# Tuning an antibody against a bacterial zinc-finger protein

The target is a transcription factor zinc-finger domain-containing protein from Actinomycetota, possibly just one domain of it.

Target sequence: MGLTTVGGNMRCPQCRGEDSIEIEIRLKEEDDVQFYSCRLCEAKWWQRDGDTIALGDVLDLASKKK

The binder is an antibody Fv, with its heavy and light chains each numbered sequentially.

Starting design: VH: EVQLVQSGAEVKKPGESLKISCKGSGYILSRSYIGWVRQMPGKGLEWMGIILPLLSLIRYSPSFQGQVTISADKSISTAYLQWSSLKASDTAMYYCARIDENSFGMEFWGQGTLVTVSS VL: DIQMTQSPSSLSASVGDRVTITCRASQSIYKDLNWYQQKPGKAPKLLIYAASNLQSGVPSRFSGSGSGTDFTLTISSLQPEDFATYYCQQGSGFIFTFGQGTKVEVK

Modelled complex:
Amino acid sequence: MGLTTVGGNMRCPQCRGEDSIEIEIRLKEEDDVQFYSCRLCEAKWWQRDGDTIALGDVLDLASKKK
Amino acid sequence: EVQLVQSGAEVKKPGESLKISCKGSGYILSRSYIGWVRQMPGKGLEWMGIILPLLSLIRYSPSFQGQVTISADKSISTAYLQWSSLKASDTAMYYCARIDENSFGMEFWGQGTLVTVSS
Amino acid sequence: DIQMTQSPSSLSASVGDRVTITCRASQSIYKDLNWYQQKPGKAPKLLIYAASNLQSGVPSRFSGSGSGTDFTLTISSLQPEDFATYYCQQGSGFIFTFGQGTKVEVK
């Protein structure tokens, strides 16, 4: 539904810094994914249930929930 | 091959509405980041916003929030930029581009749509 | 927002010159910096991505360097087709910023 930007302490997988932008994206009821962008090095990654996933997998999930 | 083809030039009057388009081919537009960039006559490039259609992810530059609407129609592989009420200051070239998911670089660009708003 | 400042705003050069353009970010962006070339009446063209990677089809006389806040685009030996305006660009949290541009003109 809506996008939320929060300051976070998520550890960046590239630089190990703890200052990342988090944007939560609701694919369907109770099925959220998160996009992260490191404020220190701008590495970008996606997570689902705490596990890193590829954007292609996020898109596949979104397609199935139509 | 990846292509983005934009709608033709527009000449409009202040207060009129306008919707311009960016049709993609050679890739799946609904799965791609598409950005819009303004270039006023004789000026530099300005990012306006980004859309990832399949996720309904839309983000605007603060300068353009509330000024334009970015949308897409997945069934015809087309992204849109629209104004409800044009101003003379909207006179510019407008580009769409496909944005790479890793570098956030704009590798593929449309040819541009010139919008002229004058009385 | 991260501000991108290019230097110089314009320069005059001759064919064969080594040309250097710099871009400074207001805060660290590591290597997440792209360079574009734009000729009058044309869409911009991506030259360099992620600070130093040459885009496919771009001549090897173009190179990029830097990390953190200071970045450089270099044209090792300027050719007639290189007279153009150059832009740097970064993206963070889906907020993108271009530098103001550097116009490279014939001397």

The site on the target has a largely hydrophobic side, where strand residues I23, I25, F35 and W46 meet a helix bearing L55, V58 and L59. Its more polar side includes strand residues S37, E42 and K44 and the loop around L40 and C41.

Each variant is built on the best design so far, the incumbent, and compared with it. All structures and binding effects are computed by a model, not measured.

## The heavy-chain loops on the helix and strands

Heavy-chain Y33H+F104Y is computed to be unfavorable. In the starting design, heavy-chain F104 rests against target F35 and K44, while heavy-chain Y33 only grazes target F35, W46 and L55. The variant cannot be placed reliably on the target, so its new contacts are unknown. Histidine brings a more polar ring and tyrosine adds a hydroxyl, either of which may be costly to bury among hydrophobic side chains.

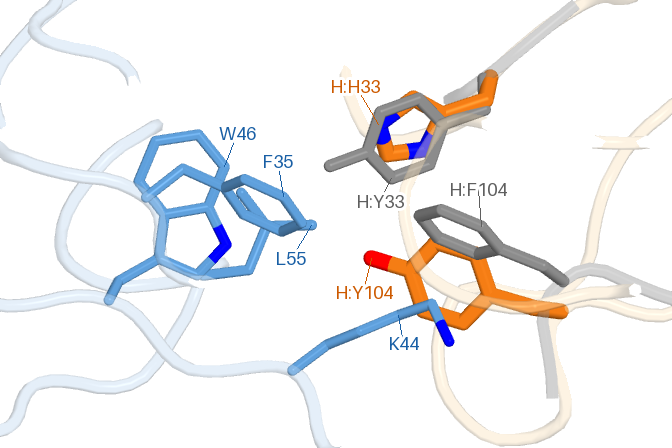
Heavy-chain Y33H+F104Y laid onto the earlier pose near target F35, K44, W46 and L55, with old side chains in gray, new ones in orange and target residues in blue. Only one of the repeated predictions is pictured each time, with dashes for its possible hydrogen bonds; the text goes by what most predictions agree on, which may be fewer bonds.

With heavy-chain L55F+E101S, predicted binding is weaker. Heavy-chain L55 nestles among target W46, V58 and L59, where strand meets helix, and heavy-chain E101 leans on target L55. No dependable complex emerges for the variant. A rigid phenyl ring may fit the leucine's niche poorly, or serine may be too short to replace the contact made by glutamate.

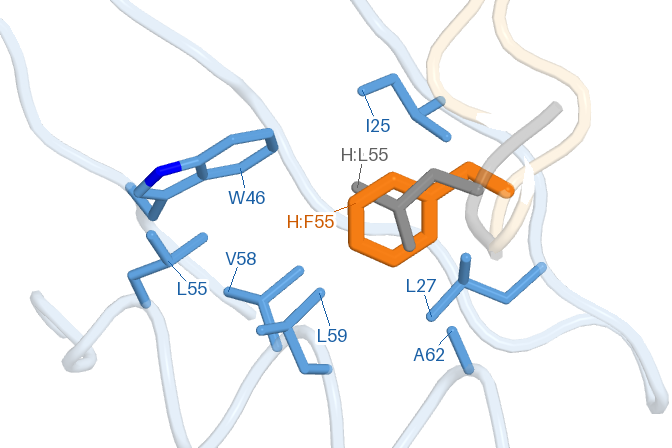
Heavy-chain L55F among target I25, L27, W46, V58 and L59.

Heavy-chain L54Y+E101Y makes the modelled interaction weaker. Both original residues lie against the helix, heavy-chain L54 at target L59 and S63, and heavy-chain E101 at target L55. The variant's placement is uncertain. Tyrosine can bury more surface when there is room for it, and one or both of these positions may lack that room.

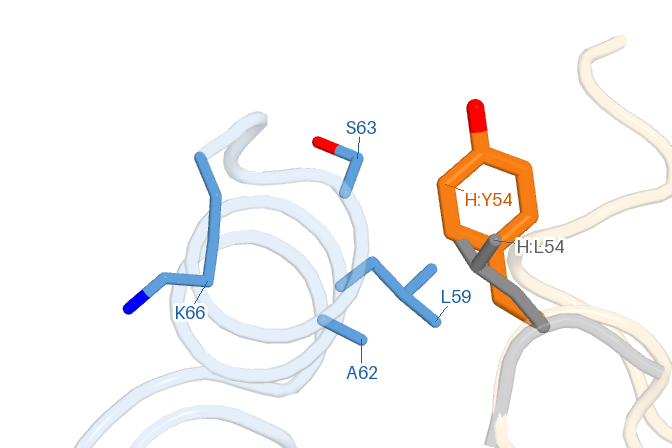
Heavy-chain L54Y beside target L59, A62, S63 and K66.

For heavy-chain L57F plus light-chain Q90N, the computed effect is unfavorable. Heavy-chain L57 makes an aliphatic contact with target I25, and light-chain Q90 just reaches target E42. One mutation adds bulk and the other shortens an amide side chain. With no trustworthy structure for the variant, the contacts cannot say which matters.

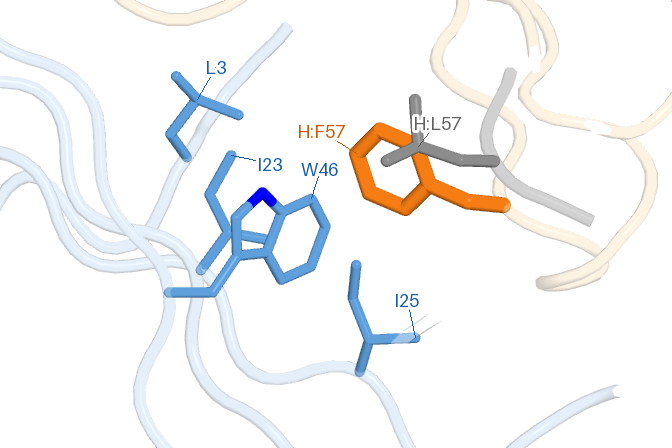
Heavy-chain L57F near target L3, I23, I25 and W46.

Predicted binding is weaker with heavy-chain L57D+E101R. The original residues touch target I25 and L55, respectively, and the variant has no well-defined binding arrangement. Aspartate would put a charge against isoleucine, while arginine reverses a charge and adds length beside leucine. Neither target side chain can repay a charged group for losing its surrounding water, which may contribute to the result.

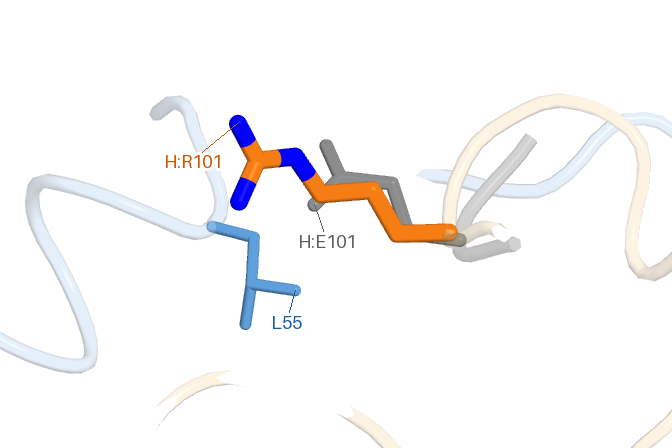
Heavy-chain E101R laid onto the earlier pose beside target L55.

The modelled interaction gets weaker with heavy-chain Y33L+F104L. These mutations remove the rings near target F35, K44, W46 and L55, and where the leucines would sit is unresolved. Since leucine is also hydrophobic, size or flat shape probably matters at one or both positions. The starting design remains the incumbent.

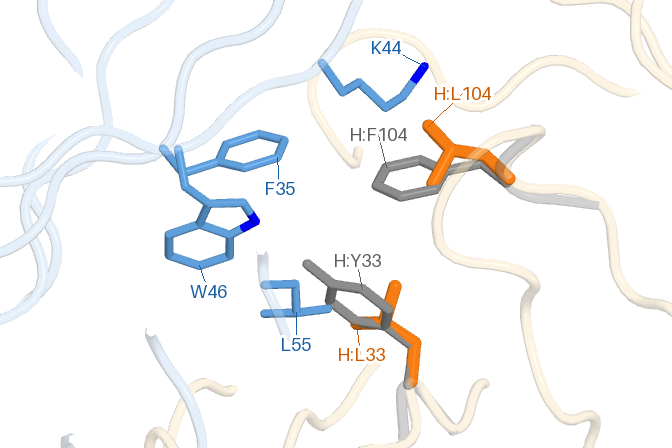
Heavy-chain Y33L+F104L laid onto the earlier pose near target F35, K44, W46 and L55.

## The light-chain loops around target E42 and K44

Light-chain S92T leaves predicted binding about the same. The serine skims target I21, S37 and E42, whereas threonine settles against E42 and forms a hydrogen bond with it. An extra hydrogen bond need not be a net gain, since it may simply replace one with water. The mutation is not kept.

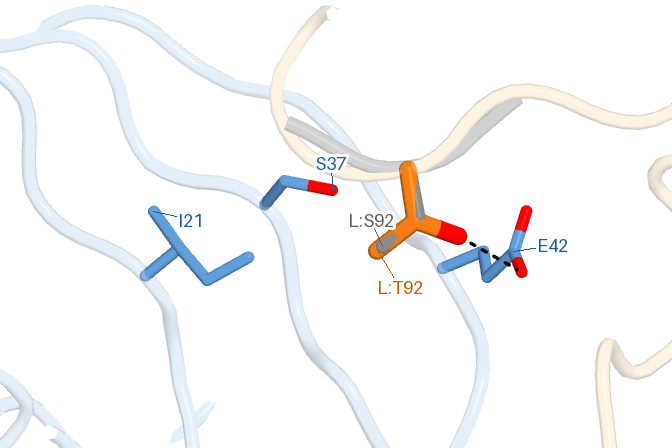
Light-chain S92T with target I21, S37 and E42.

Light-chain G91R+G93R is computed to be unfavorable. Light-chain G91 has faint contact with target E42 and K44, as does light-chain G93 with target I21, I23 and S37. Arginine might seem a natural partner for target E42, but the variant yields no convincing complex. Two long side chains may crowd this loop or disturb a backbone shape that glycine allows.

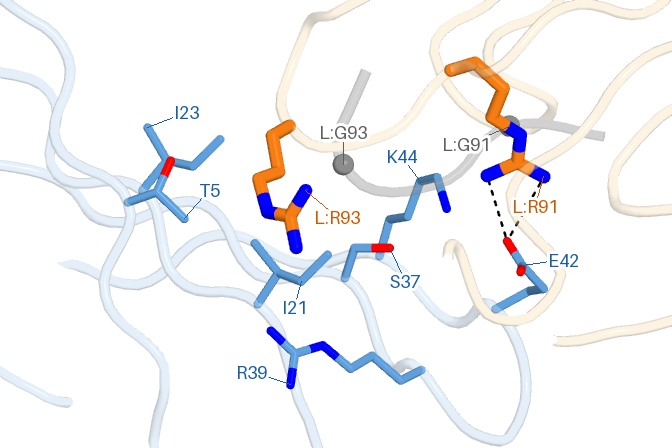
Light-chain G91R+G93R near target I21, I23, S37, R39, E42 and K44.

With light-chain D32G+G91A, predicted binding is much stronger. Light-chain D32 forms a salt bridge with target K44, but it also presses against target E42, another negative charge. Glycine gives up both interactions and only brushes target C41 and E42. Meanwhile, light-chain A91 makes a backbone hydrogen bond to target K44, and light-chain Q90 comes to rest against target E42.

A plausible reading is that relieving the repulsion is worth more than the salt bridge and lets CDR-L3 sit closer to the strand. Alanine may also steady the loop, and the two contributions cannot be separated. This variant becomes the incumbent.

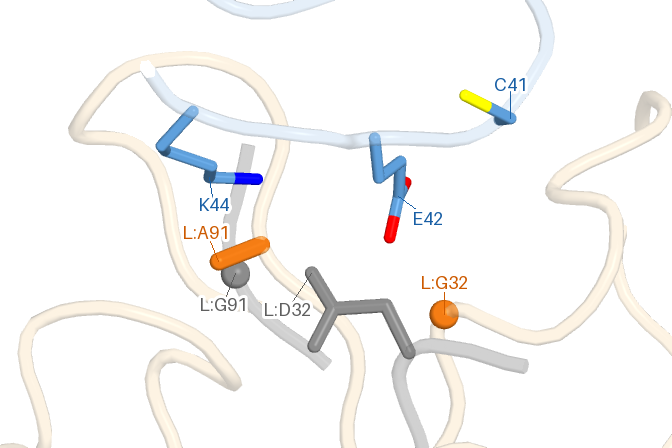
Light-chain D32G+G91A beside target C41, E42 and K44.

Light-chain S92Y+G93D makes the modelled interaction much weaker. In the incumbent, light-chain G93 has a backbone hydrogen bond to target S37, and light-chain S92 lightly touches target I21, S37 and E42. The variant's contacts cannot be assigned with confidence. Tyrosine may be too large for this close approach, and aspartate may distort the backbone or bring negative charge back toward target E42.

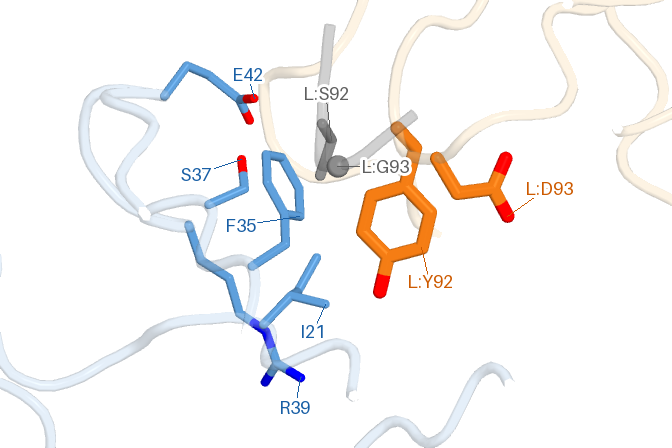
Light-chain S92Y+G93D near target I21, F35, S37, R39 and E42.

The computed effect of light-chain Y30H+F94I is strongly unfavorable. Histidine keeps the tyrosine's contact with target C41, and it also touches target L40 and hydrogen-bonds to its backbone. Isoleucine meets target I23 and F35, as phenylalanine does. The losses appear elsewhere: heavy-chain Y33 on target L55, heavy-chain L52 on target L59, and light-chain Q90 on target E42. The smaller side chains may shift how the whole antibody sits, so it pays to inspect both chains after mutating either.

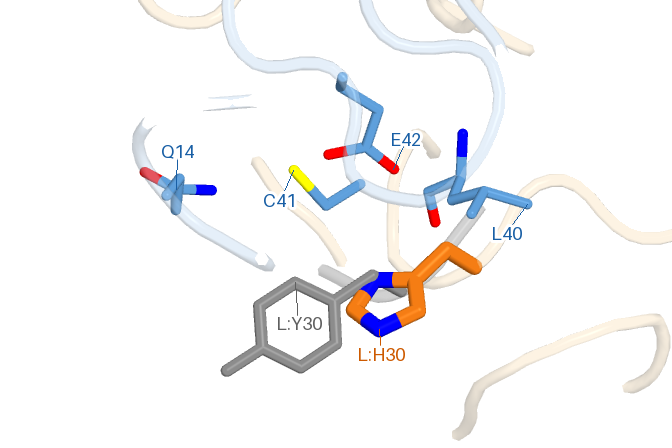
Light-chain Y30H with target Q14, L40, C41 and E42.

## The heavy-chain contacts and their neighbors

Heavy-chain S56G is computed to be roughly neutral. Neither serine nor glycine has a persistent contact with the target, although heavy-chain L55 and L57 on either side do. The serine side chain seems to contribute little, and the incumbent stays.

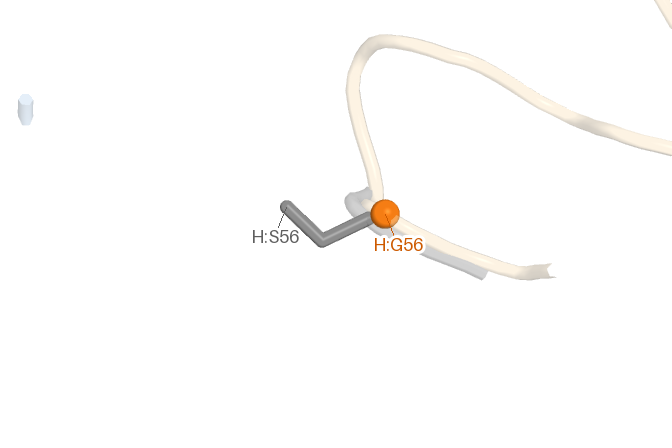
Heavy-chain S56G, with no target residue close enough to draw.

Predicted binding is much weaker for heavy-chain L54A plus light-chain G32D. The leucine lies against target L59 and S63, and the glycine sits at the edge of target C41 and E42. No reliable complex is obtained with the replacements. Restoring aspartate may revive the repulsion with target E42, but trimming leucine to alanine could also cost hydrophobic contact with the helix.

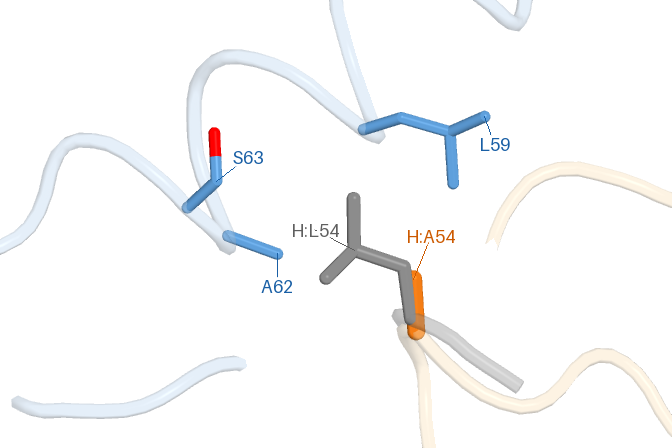
Heavy-chain L54A beside target L59, A62 and S63.

With heavy-chain M106L, the modelled interaction gets stronger. Neither residue consistently touches the target, so the contacts do not explain the gain. Leucine is branched and less flexible than methionine, and it might help support the CDR-H3 loop that presents heavy-chain E101 and F104. The mutation joins light-chain D32G+G91A in the incumbent.

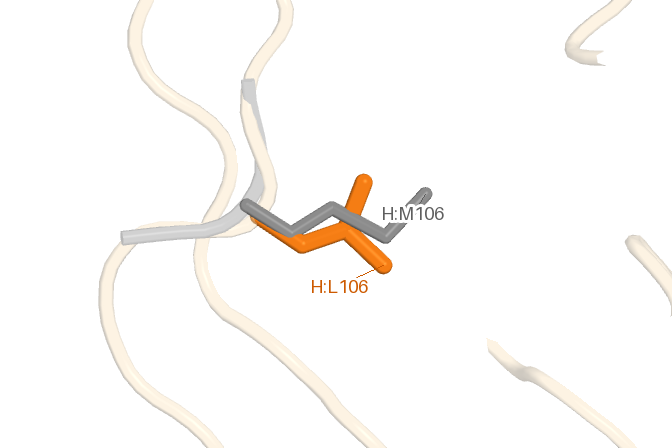
Heavy-chain M106L, with no target residue within drawing range.

## CDR-L3 and the CDR1 loops

Light-chain I29N+G93S is computed to be strongly unfavorable. Isoleucine lies against target E42, which asparagine scarcely reaches. Serine touches target I21 but lacks the glycine's backbone hydrogen bond to target S37, and light-chain Q90 also loses its contact with target E42. The pair appears to loosen the light chain's fit along the strands.

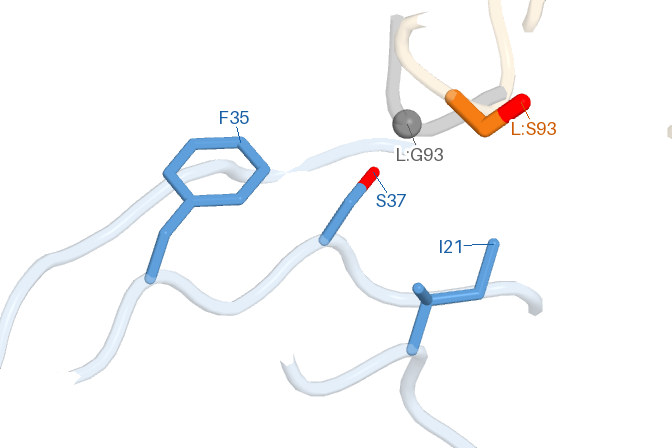
Light-chain G93S near target I21, F35 and S37.

Heavy-chain S32H plus light-chain F96L gives stronger predicted binding. Neither position holds a lasting target contact before or after, but light-chain A91 gains a backbone hydrogen bond to target E42 alongside its bond to target K44. This suggests an indirect adjustment of the loops, which cannot be assigned to either mutation alone. Both are carried into the incumbent.

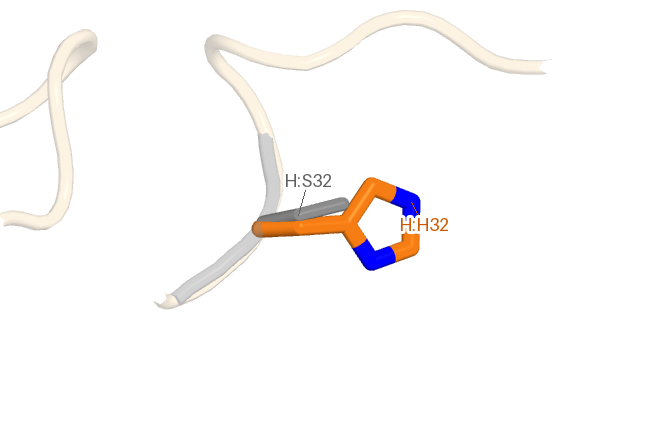
Heavy-chain S32H, with no target residue near enough to show.

The modelled interaction gets much weaker with light-chain Q90H+A91G. Histidine makes only marginal contact with target E42, where glutamine fits closely. Glycine keeps the backbone hydrogen bond to target K44, so that bond does not require alanine, but it loses the one to target E42. Contacts also disappear between heavy-chain Y33 and target L55, light-chain I29 and target E42, and light-chain Y30 and target Q14. This part of CDR-L3 may help position the wider interface.

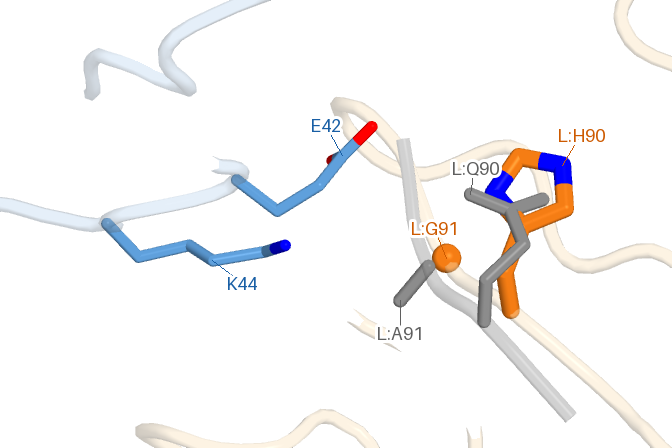
Light-chain Q90H+A91G beside target E42 and K44.

For heavy-chain F104Y plus light-chain Q90N, predicted binding is much weaker. Tyrosine keeps the contact with target K44 but loses target F35, and the shorter asparagine no longer reaches target E42. Hydrogen bonds vanish between heavy-chain R31 and target G56, light-chain A91 and target E42, and light-chain G93 and target S37. New contacts, from heavy-chain L54 to target A62 and from light-chain S92 to target E42, apparently do not compensate. Each mutation also appears in an earlier unfavorable pair, which casts suspicion on both without isolating either.

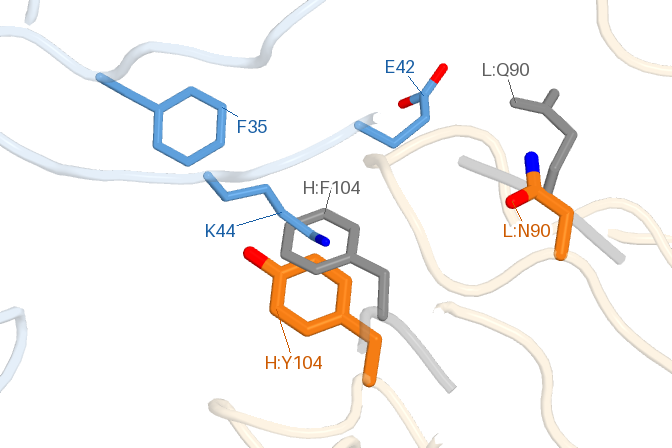
Heavy-chain F104Y and light-chain Q90N with target F35, E42 and K44.

## The interface as a whole

The best design carries heavy-chain S32H+M106L and light-chain D32G+G91A+F96L. Its predicted binding is much stronger than that of the starting design, with moderate confidence in the modelled interface.

Final design: VH: EVQLVQSGAEVKKPGESLKISCKGSGYILSRHYIGWVRQMPGKGLEWMGIILPLLSLIRYSPSFQGQVTISADKSISTAYLQWSSLKASDTAMYYCARIDENSFGLEFWGQGTLVTVSS VL: DIQMTQSPSSLSASVGDRVTITCRASQSIYKGLNWYQQKPGKAPKLLIYAASNLQSGVPSRFSGSGSGTDFTLTISSLQPEDFATYYCQQASGFILTFGQGTKVEVK

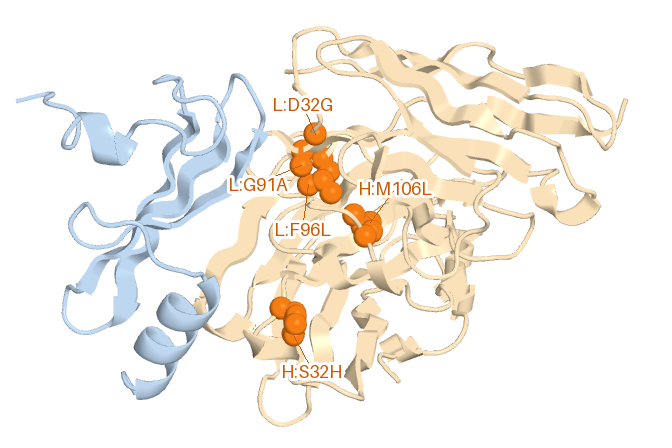
The final complex, with the target in pale blue, the binder in pale orange and side chains that differ from the start as orange spheres.

On the hydrophobic side, the predictions favor keeping leucines at heavy-chain 52, 54, 55 and 57, against target L59, V58, W46 and I25. They also favor the original aromatic rings, with heavy-chain Y33 at target L55, and heavy-chain F104 and light-chain F94 at target F35. Heavy-chain E101 retains its contact with target L55, while heavy-chain R31 supplies a positive partner for target D60.

On the polar side, they favor small, uncharged residues and backbone hydrogen bonds: glycine at light-chain 32, light-chain A91 bonded to target E42 and K44, and light-chain G93 bonded to target S37. Light-chain I29 and Q90 provide the reach to flank target E42, and light-chain Y30 covers target Q14 and C41. Away from direct contact, heavy-chain L106 is favored, as is the pairing of heavy-chain H32 with light-chain L96.

Mostly on the evidence of paired mutations, the predictions argue against acidic residues near target E42, bulky side chains at light-chain 91 to 93, and changes to the size or polarity of the contacting leucines and aromatic rings.